The target is the DNA processing protein DprA from an unclassified Methylobacterium.

Target sequence: MLARLKSAEPALRANGVASLYLFGSHARDEARDDSDIDVFVDPAPGVTFGFLPFMAAYEAIEAAVGARVDYGTRSGLHPVLRPTIERDAVRVF

Starting nanobody, numbered sequentially rather than by an antibody scheme: DVQLVESGGGLVQPGGSLRLSCAASGRTDSILAVGWFRQAPGKEREFVVAIFWAGGTYDAVSLEGRFTISRDNAKNTVYLQINSLRPEDTAVYYCASTFWFRGRGLPSEDNFDYWGQGTLVTVSS

Modelled complex:
């Protein structure tokens, strides 16, 4: 999983992504084969991370892992869950 | 988290125009996208258009470009301009917001976590 996600690094950086994190069941090694993959990204400072770069980054991640992903930015994490998610997340790059 | 309040609905004649407003409050600087949905009597709720908070829009192709979404950066308000109104545009219009993308795309209601109460648009026949 991590190696596949890492392979998307050049495409993600080209779209203004500074970092990529894996969280949820895949980050805890509790994932089933049919589990959705949970990721969040941090945009680079000063980058406008609008619709086009947001979707291009999504498509690169989905292509690298070959599965549907639940995806967003760190600021989009639910406030109640964010402390737990950030504590357990695995930094891909 | 985010509260959304729609306004601007009312009774209009065919061929007319209407501008709906969606005022956002709370955690507005973290919004990913705001979308408009509508529900006609006896029908399922359908996607109209969405705008990314950082920029860019996505339209339902079947609406023939008659619906334009925009954002007022100063007021945290999203607008829906509806032109060339037809009787089939009669519906309750809802704005909705999301912080997250679940891989189903923006047309899916499942991507939107926070919803307004709706504003009624009636186009006379």
């Amino acid at each position: 999983m991590l190696a596949r996600l890492k392979s998307a690094e050049p495409a993600l950086r080209a779209n203004g992504v500074a970092s990529l994190y894996l969280f949820g069941s895949h980050a805890r090694d509790e994932a089933r084969d049919d589990s959705d993959i949970d990721v969040f990204v941090d945009p680079a400072p000063g980058v406008t991370f609008g619709f086009l770069p947001f979707m291009a980054a999504y498509e690169a991640i989905e292509a690298a892992v070959g599965a549907r992903v639940d995806y967003g930015t760190r600021s989009g994490l639910h406030p109640v869950l964010r402390p737990t998610i950030e504590r357990d997340a695995v930094r891909v790059f | 988290d985010v509260q959304l309040v729609e306004s601007g609905g009312g009774l209009v004649q065919p061929g007319g125009s209407l501008r709906l407003s969606c005022a956002a409050s709370g955690r507005t600087d973290s919004i990913l996208a705001v979308g408009w949905f509508r529900q006609a009597p006896g029908k399922e709720r359908e996607f109209v258009v969405a705008i990314f908070w950082a920029g860019g829009t996505y339209d339902a192709v079947s609406l023939e470009g008659r619906f334009t979404i925009s954002r007022d950066n100063a007021k945290n308000t999203v607008y829906l301009q509806i032109n060339s109104l037809r009787p089939e545009d009669t519906a309750v219009y809802y704005c909705a917001s999301t912080f997250w993308f679940r891989g189903r795309g923006l047309p899916s209601e499942d991507n939107f976590d926070y919803w307004g109460q709706g504003t009624l648009v009636t186009v006379s026949s």

All the structures and binding effects described here are computed, and none has been measured.

## Mutant 1: F52V

F52, in the binder's CDR2, rests against the target's helical residues F51 and F54. With valine there, predicted affinity falls sharply, and the starting design remains the parent. No reliable binding pose emerges, probably because a short, branched side chain cannot reach across both target rings.

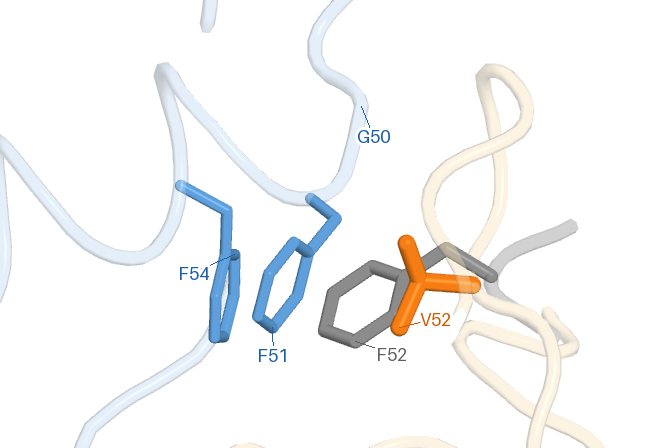
F52V overlaid on the parent's pose, with the old side chain gray, the new one orange and target G50, F51 and F54 blue. The close-ups each come from a single predicted structure, whose polar contacts are dashed; the description keeps to bonds found in a majority of the models.

## Mutant 2: F99Y/G103Y/R104Y

In CDR3, F99 lies against target G76, G103 grazes target Y58 and V69, and R104 has no lasting contact. The mutant scores above the parent and replaces it.

Y99 keeps the G76 contact, while Y104 finds no steady partner. Y103 packs and hydrogen-bonds with target R68 and makes backbone hydrogen bonds to V69 and D70. Binder R102 also settles against D70. It is tempting to credit Y103, but this comparison cannot separate the edits.

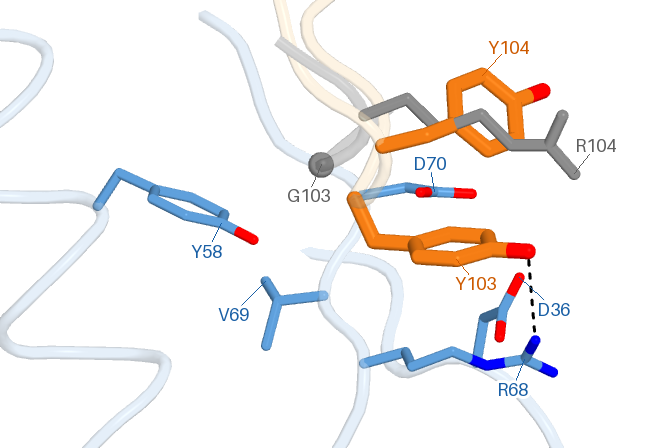
G103Y and R104Y with target Y58, R68, V69 and D70.

## Mutant 3: Y103G

This edit restores the glycine, removing the tyrosine that engages target R68, V69 and D70. Predicted affinity rises, and the new parent carries just F99Y/R104Y.

G103 only brushes the target, but its neighbours gain. R102 trades its packing for a salt bridge with target D70 and a backbone hydrogen bond to R68, and Y104 now leans on R68. The ring at 103 may have obstructed this arrangement, so a residue with many contacts can still be a net cost. The gain over the start belongs to F99Y, R104Y or both.

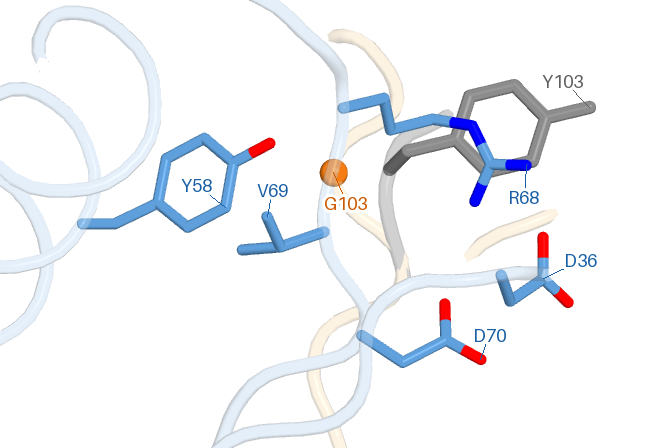
Y103G with target Y58, R68, V69 and D70.

## Mutant 4: L32V

L32 in CDR1 touches target F54. The edit is predicted to be strongly deleterious and is dropped. The complex can no longer be modelled with confidence. Valine is still hydrophobic but is a carbon shorter, which suggests that reach matters here.

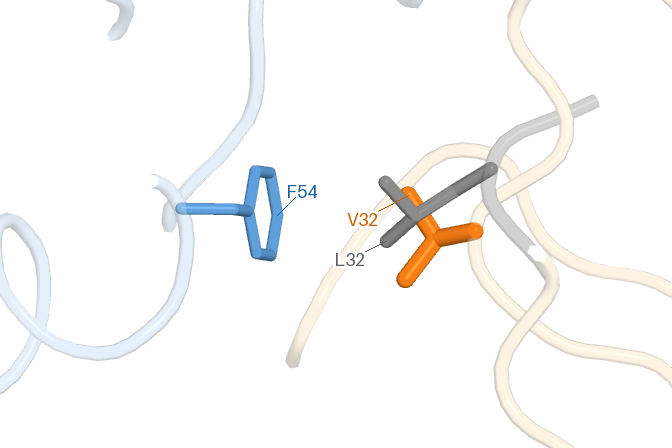
L32V beside target F54.

## Mutant 5: W100F/F101V/L106T

In CDR3, W100 contacts target F23, D70, Y71, G72, G76 and L77. F101 sits among target F54, M55, Y58 and Y71, pairing its backbone with Y71, and L106 covers target F51 and M55. The mutant ranks far lower, so the parent stays. It has no convincing pose, plausibly because shrinking all three side chains removes too much hydrophobic surface.

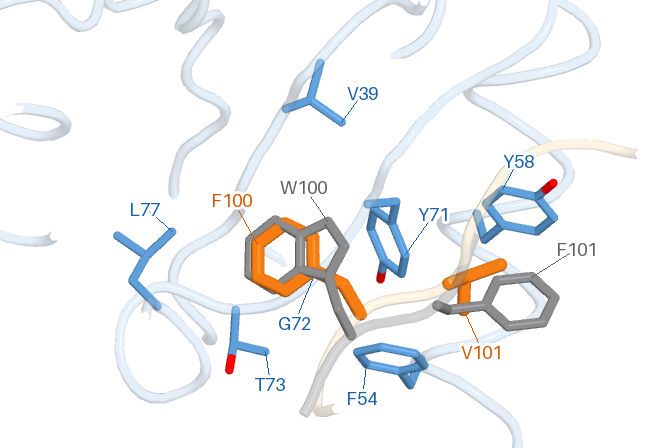
W100F and F101V with target F54, Y58, Y71, G72 and L77.

## Mutant 6: A54H/T57A/G103E

These binder residues make only glancing contacts: A54 with target T48, F49 and G50, T57 with F51, and G103 with target Y58, E62, R68 and V69. The combination is expected to hurt badly and is discarded. Its placement on the target is uncertain. Histidine or glutamate may crowd a spot suited to a small residue, but the contacts do not identify a cause.

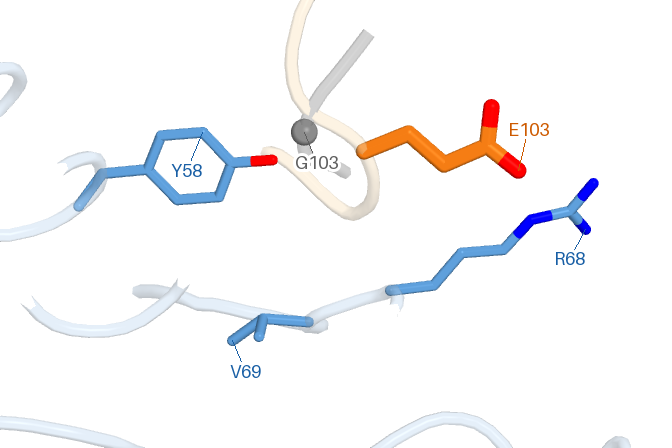
G103E near target Y58, R68 and V69.

## Mutant 7: R102H

R102 in CDR3 has a salt bridge with target D70 and a backbone hydrogen bond to R68. Histidine is predicted to be beneficial, and the parent becomes F99Y/R102H/R104Y.

H102 keeps the backbone bond and replaces the salt bridge with a hydrogen bond to D70. The contacts alone do not explain the gain. Histidine may be cheaper to hold in place than a flexible arginine, or it may avoid putting positive charge near target R68.

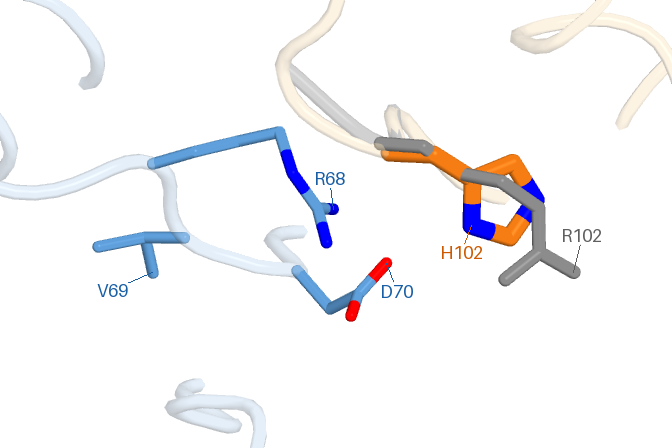
R102H with target R68, V69 and D70.

## Mutant 8: W100R/F101L/Y104R

Binder W100 and F101 both pack around target Y71, while Y104 lies on target R68. This mutant scores far below the parent and is not kept. No dependable pose is found. Likely reasons include a charge in the largely nonpolar site of W100, a lost ring at 101 and repulsion between R104 and target R68.

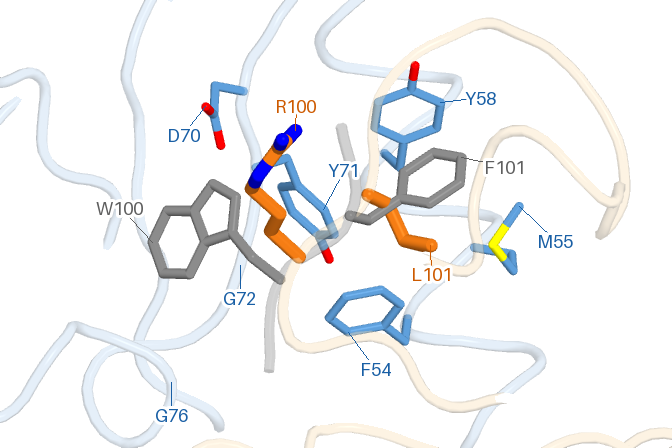
W100R and F101L with target F54, M55, Y58, D70 and Y71.

## Mutant 9: Y58S/Y99Q/L106G

The binder's own Y58, in CDR2, contacts target F51. Y99 touches target G76, and L106 meets target F51 and M55. Predicted affinity falls steeply, leaving the parent in place. The binding mode is unresolved, perhaps because two of the side chains surrounding target F51 are cut back together.

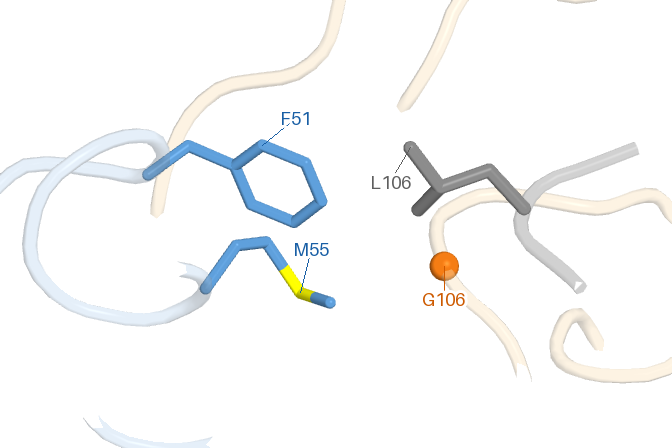
L106G beside target F51 and M55.

## Mutant 10: R27G

R27 in CDR1 rests on target P79. The glycine version ranks lower and is set aside. G27 makes no persistent contact, although binder S30 gains a hydrogen bond to the backbone of target S75. That apparently fails to offset the lost packing or a more flexible loop.

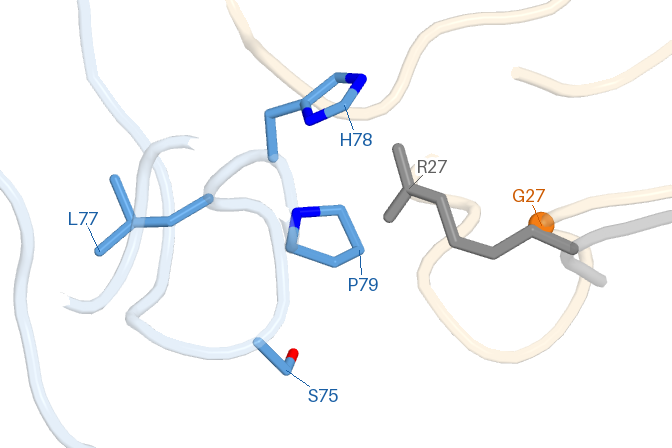
R27G near target S75, H78 and P79.

## Mutant 11: F52Y

This edit adds a hydroxyl to the binder ring that spans target F51 and F54. It is expected to hurt severely, so F52 stays.

Y52 touches F51 but no longer F54. Binder G55 and Y58 lose their contacts with F51, while binder D59 gains one. The hydroxyl seems to shift CDR2. Together with F52V, this suggests a site closely fitted to phenylalanine.

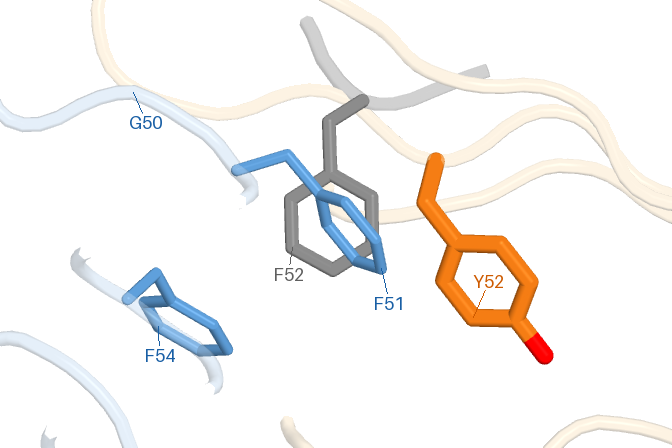
F52Y with target G50, F51 and F54.

## Mutant 12: L32R/F101I/Y104W

Binder L32 and F101 share target F54, with F101 also reaching target M55, Y58 and Y71. Y104 contacts target R68. The trio is predicted to be highly deleterious and is rejected. Without a trustworthy pose the cause is unclear, but arginine and a β-branched isoleucine both look ill suited to the aromatic patch around F54.

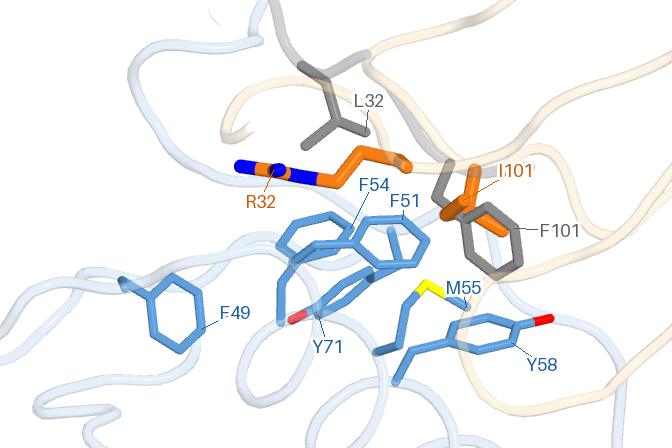
L32R and F101I with target F51, F54, M55, Y58 and Y71.

## Mutant 13: W100R/F101L/H102F

Binder W100 and F101 flank target Y71, and H102 hydrogen-bonds to target R68 and D70. The parent scores far above this mutant and is retained. As in mutant 8, which shares W100R/F101L, the binder cannot be placed reliably. That pair is the natural suspect, though phenylalanine at 102 also lacks a polar group for D70.

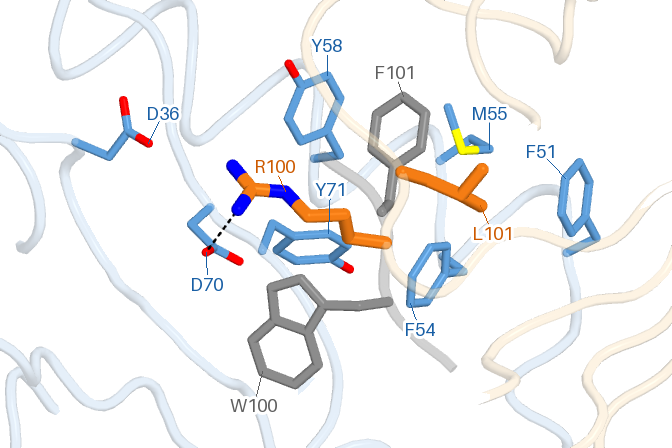
W100R and F101L with target F51, F54, Y58, D70 and Y71.

## Mutant 14: W100Y

Here W100 changes alone, at its site against target F23, D70 to G72, G76 and L77. Predicted affinity falls a long way, and tryptophan is kept.

Y100 retains most of the packing and adds hydrogen bonds to the backbones of target V39 and G72. However, the G76 contact disappears, as does the bond from binder H102 to D70. The broad indole probably fills this site in a way that extra hydrogen bonds cannot replace.

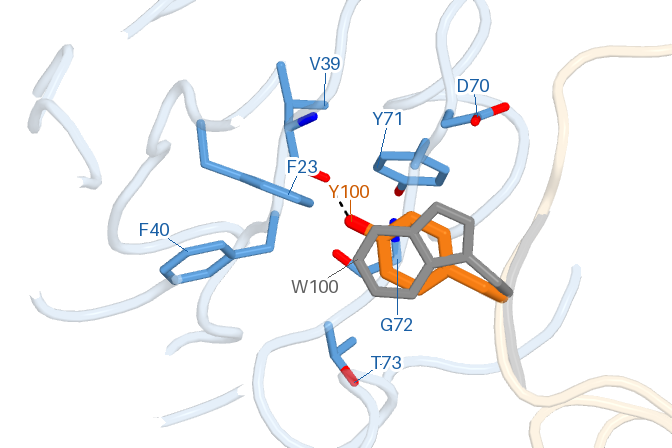
W100Y with target F23, V39, D70, Y71 and G72.

## Mutant 15: S30D

S30 in CDR1 sits against target S75. The edit is predicted to be neutral, and the parent keeps serine. D30 makes the same contact, suggesting that another small polar residue fits and that its charge adds little.

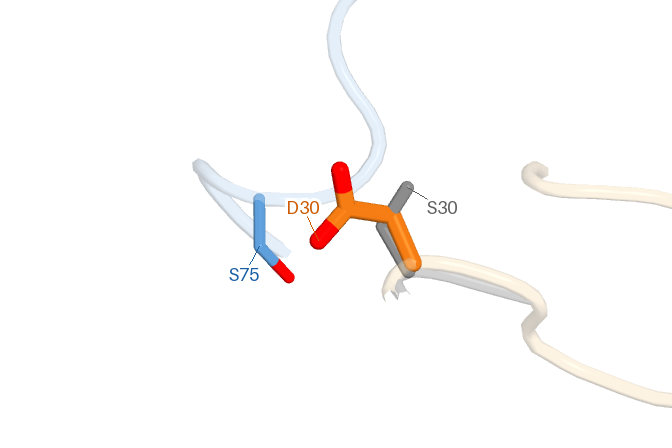
S30D beside target S75.

## Mutant 16: A54V/W100Y/G103V

Binder A54 skims the target's T48 to G50 loop, W100 fills the site by target Y71 and G72, and G103 now has a backbone hydrogen bond to target Y58. The mutant ranks much lower and goes no further. No clear pose is obtained. W100Y is very costly alone and could account for this, so the valines cannot be judged.

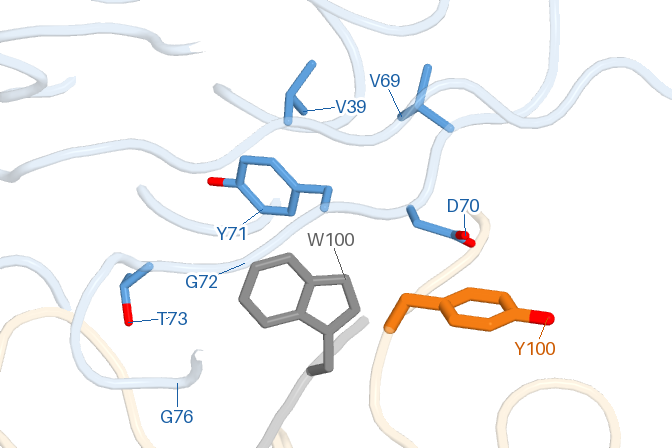
W100Y with target V39, D70, Y71, G72 and G76.

## Mutant 17: S30I

Isoleucine replaces the binder serine that contacts target S75. The result scores far below the parent and is not adopted. I30 hardly meets S75, and binder framework residue D1 loses a hydrogen bond to target H78. Since aspartate is tolerated, the likely problem is branched, nonpolar bulk disturbing this edge of the interface.

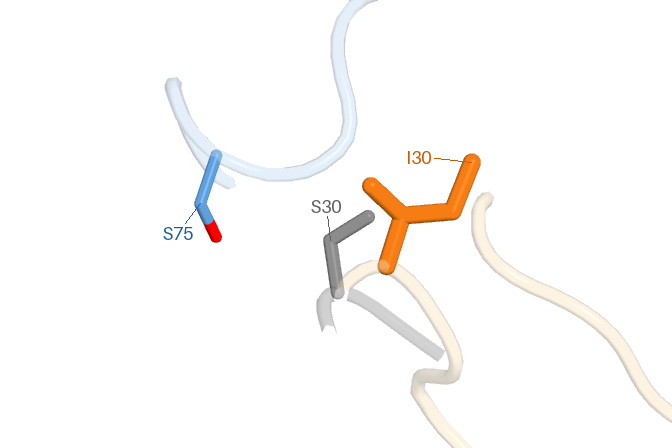
S30I beside target S75.

## Mutant 18: G55L

G55 in CDR2 forms a main-chain hydrogen bond with the backbone of target F51. Leucine is expected to hurt greatly, so glycine remains. L55 lies against target G50 and F51, but the hydrogen bond is gone and binder F52 loses target F54. The loop probably needs glycine's small size or backbone freedom to approach this closely.

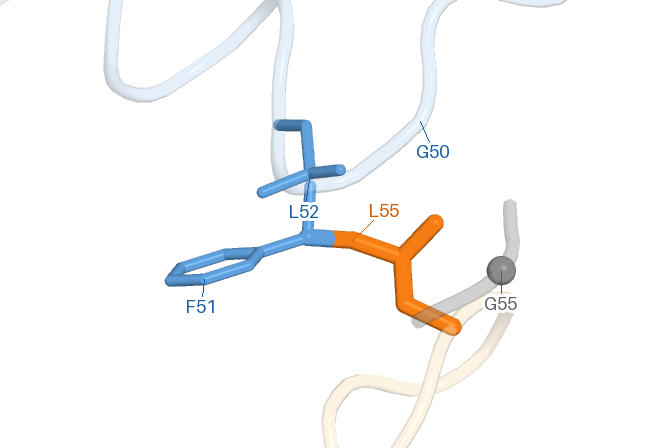
G55L with target G50, F51 and L52.

## Mutant 19: F101M/G103W/Y104R

Binder F101 contacts target F54, M55, Y58 and Y71, G103 bonds to target Y58, and Y104 rests on target R68. Predicted affinity falls heavily, and the parent stands.

M101 preserves the contacts of phenylalanine, W103 takes up R68, and R104 has no stable partner. Binder H102 loses its backbone bond to R68, and binder G55 and Y58 let go of target F51. Bulk at 103 may displace its neighbours, as suspected for Y103, but no edit is isolated here.

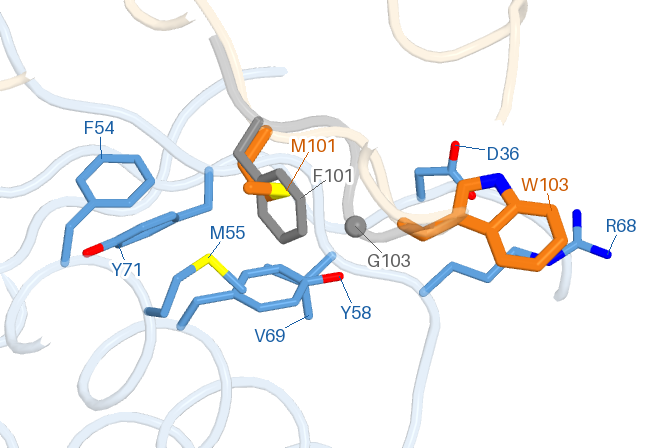
F101M and G103W with target F54, M55, Y58, R68 and Y71.

## What the predictions favor

The best design is mutant 7, carrying F99Y/R102H/R104Y. It ranks far higher than the start and has a confidently predicted interface.

Its sequence: DVQLVESGGGLVQPGGSLRLSCAASGRTDSILAVGWFRQAPGKEREFVVAIFWAGGTYDAVSLEGRFTISRDNAKNTVYLQINSLRPEDTAVYYCASTYWFHGYGLPSEDNFDYWGQGTLVTVSS

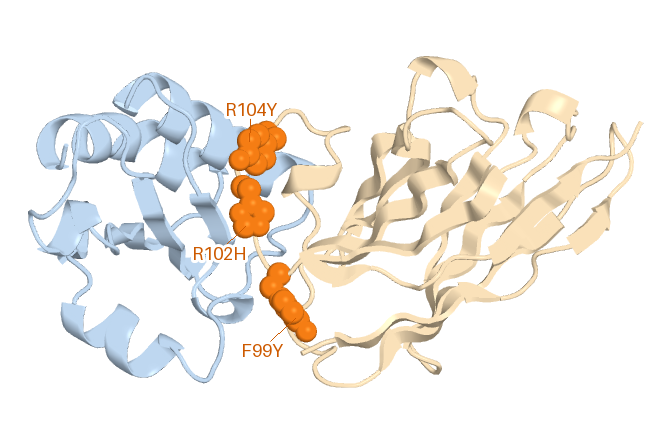
The final complex, with the target pale blue, the binder pale orange and side chains that differ from the start as orange spheres.

The predictions favor a closely fitted hydrophobic core. Binder W100 covers the target strand around Y71, F101 links that strand to the helix bearing F54 and M55, and L32, F52, Y58 and L106 of the binder surround target F51 and F54. Single edits support leucine at 32, phenylalanine at 52, glycine at 55 and tryptophan at 100. The case for binder Y58, F101 and L106 rests on contacts and combined edits.

Around that core, the models prefer histidine to arginine at 102, facing target D70, along with glycine at 103 and the tyrosine pair at 99 and 104. In CDR1 they favor keeping R27 against target P79 and a small polar residue at 30.

They disfavor shrinking or charging the core, adding a hydroxyl at 52, and placing bulky side chains at 30, 55 or 103. A new contact is no guarantee of higher predicted affinity, especially when neighbouring residues lose theirs.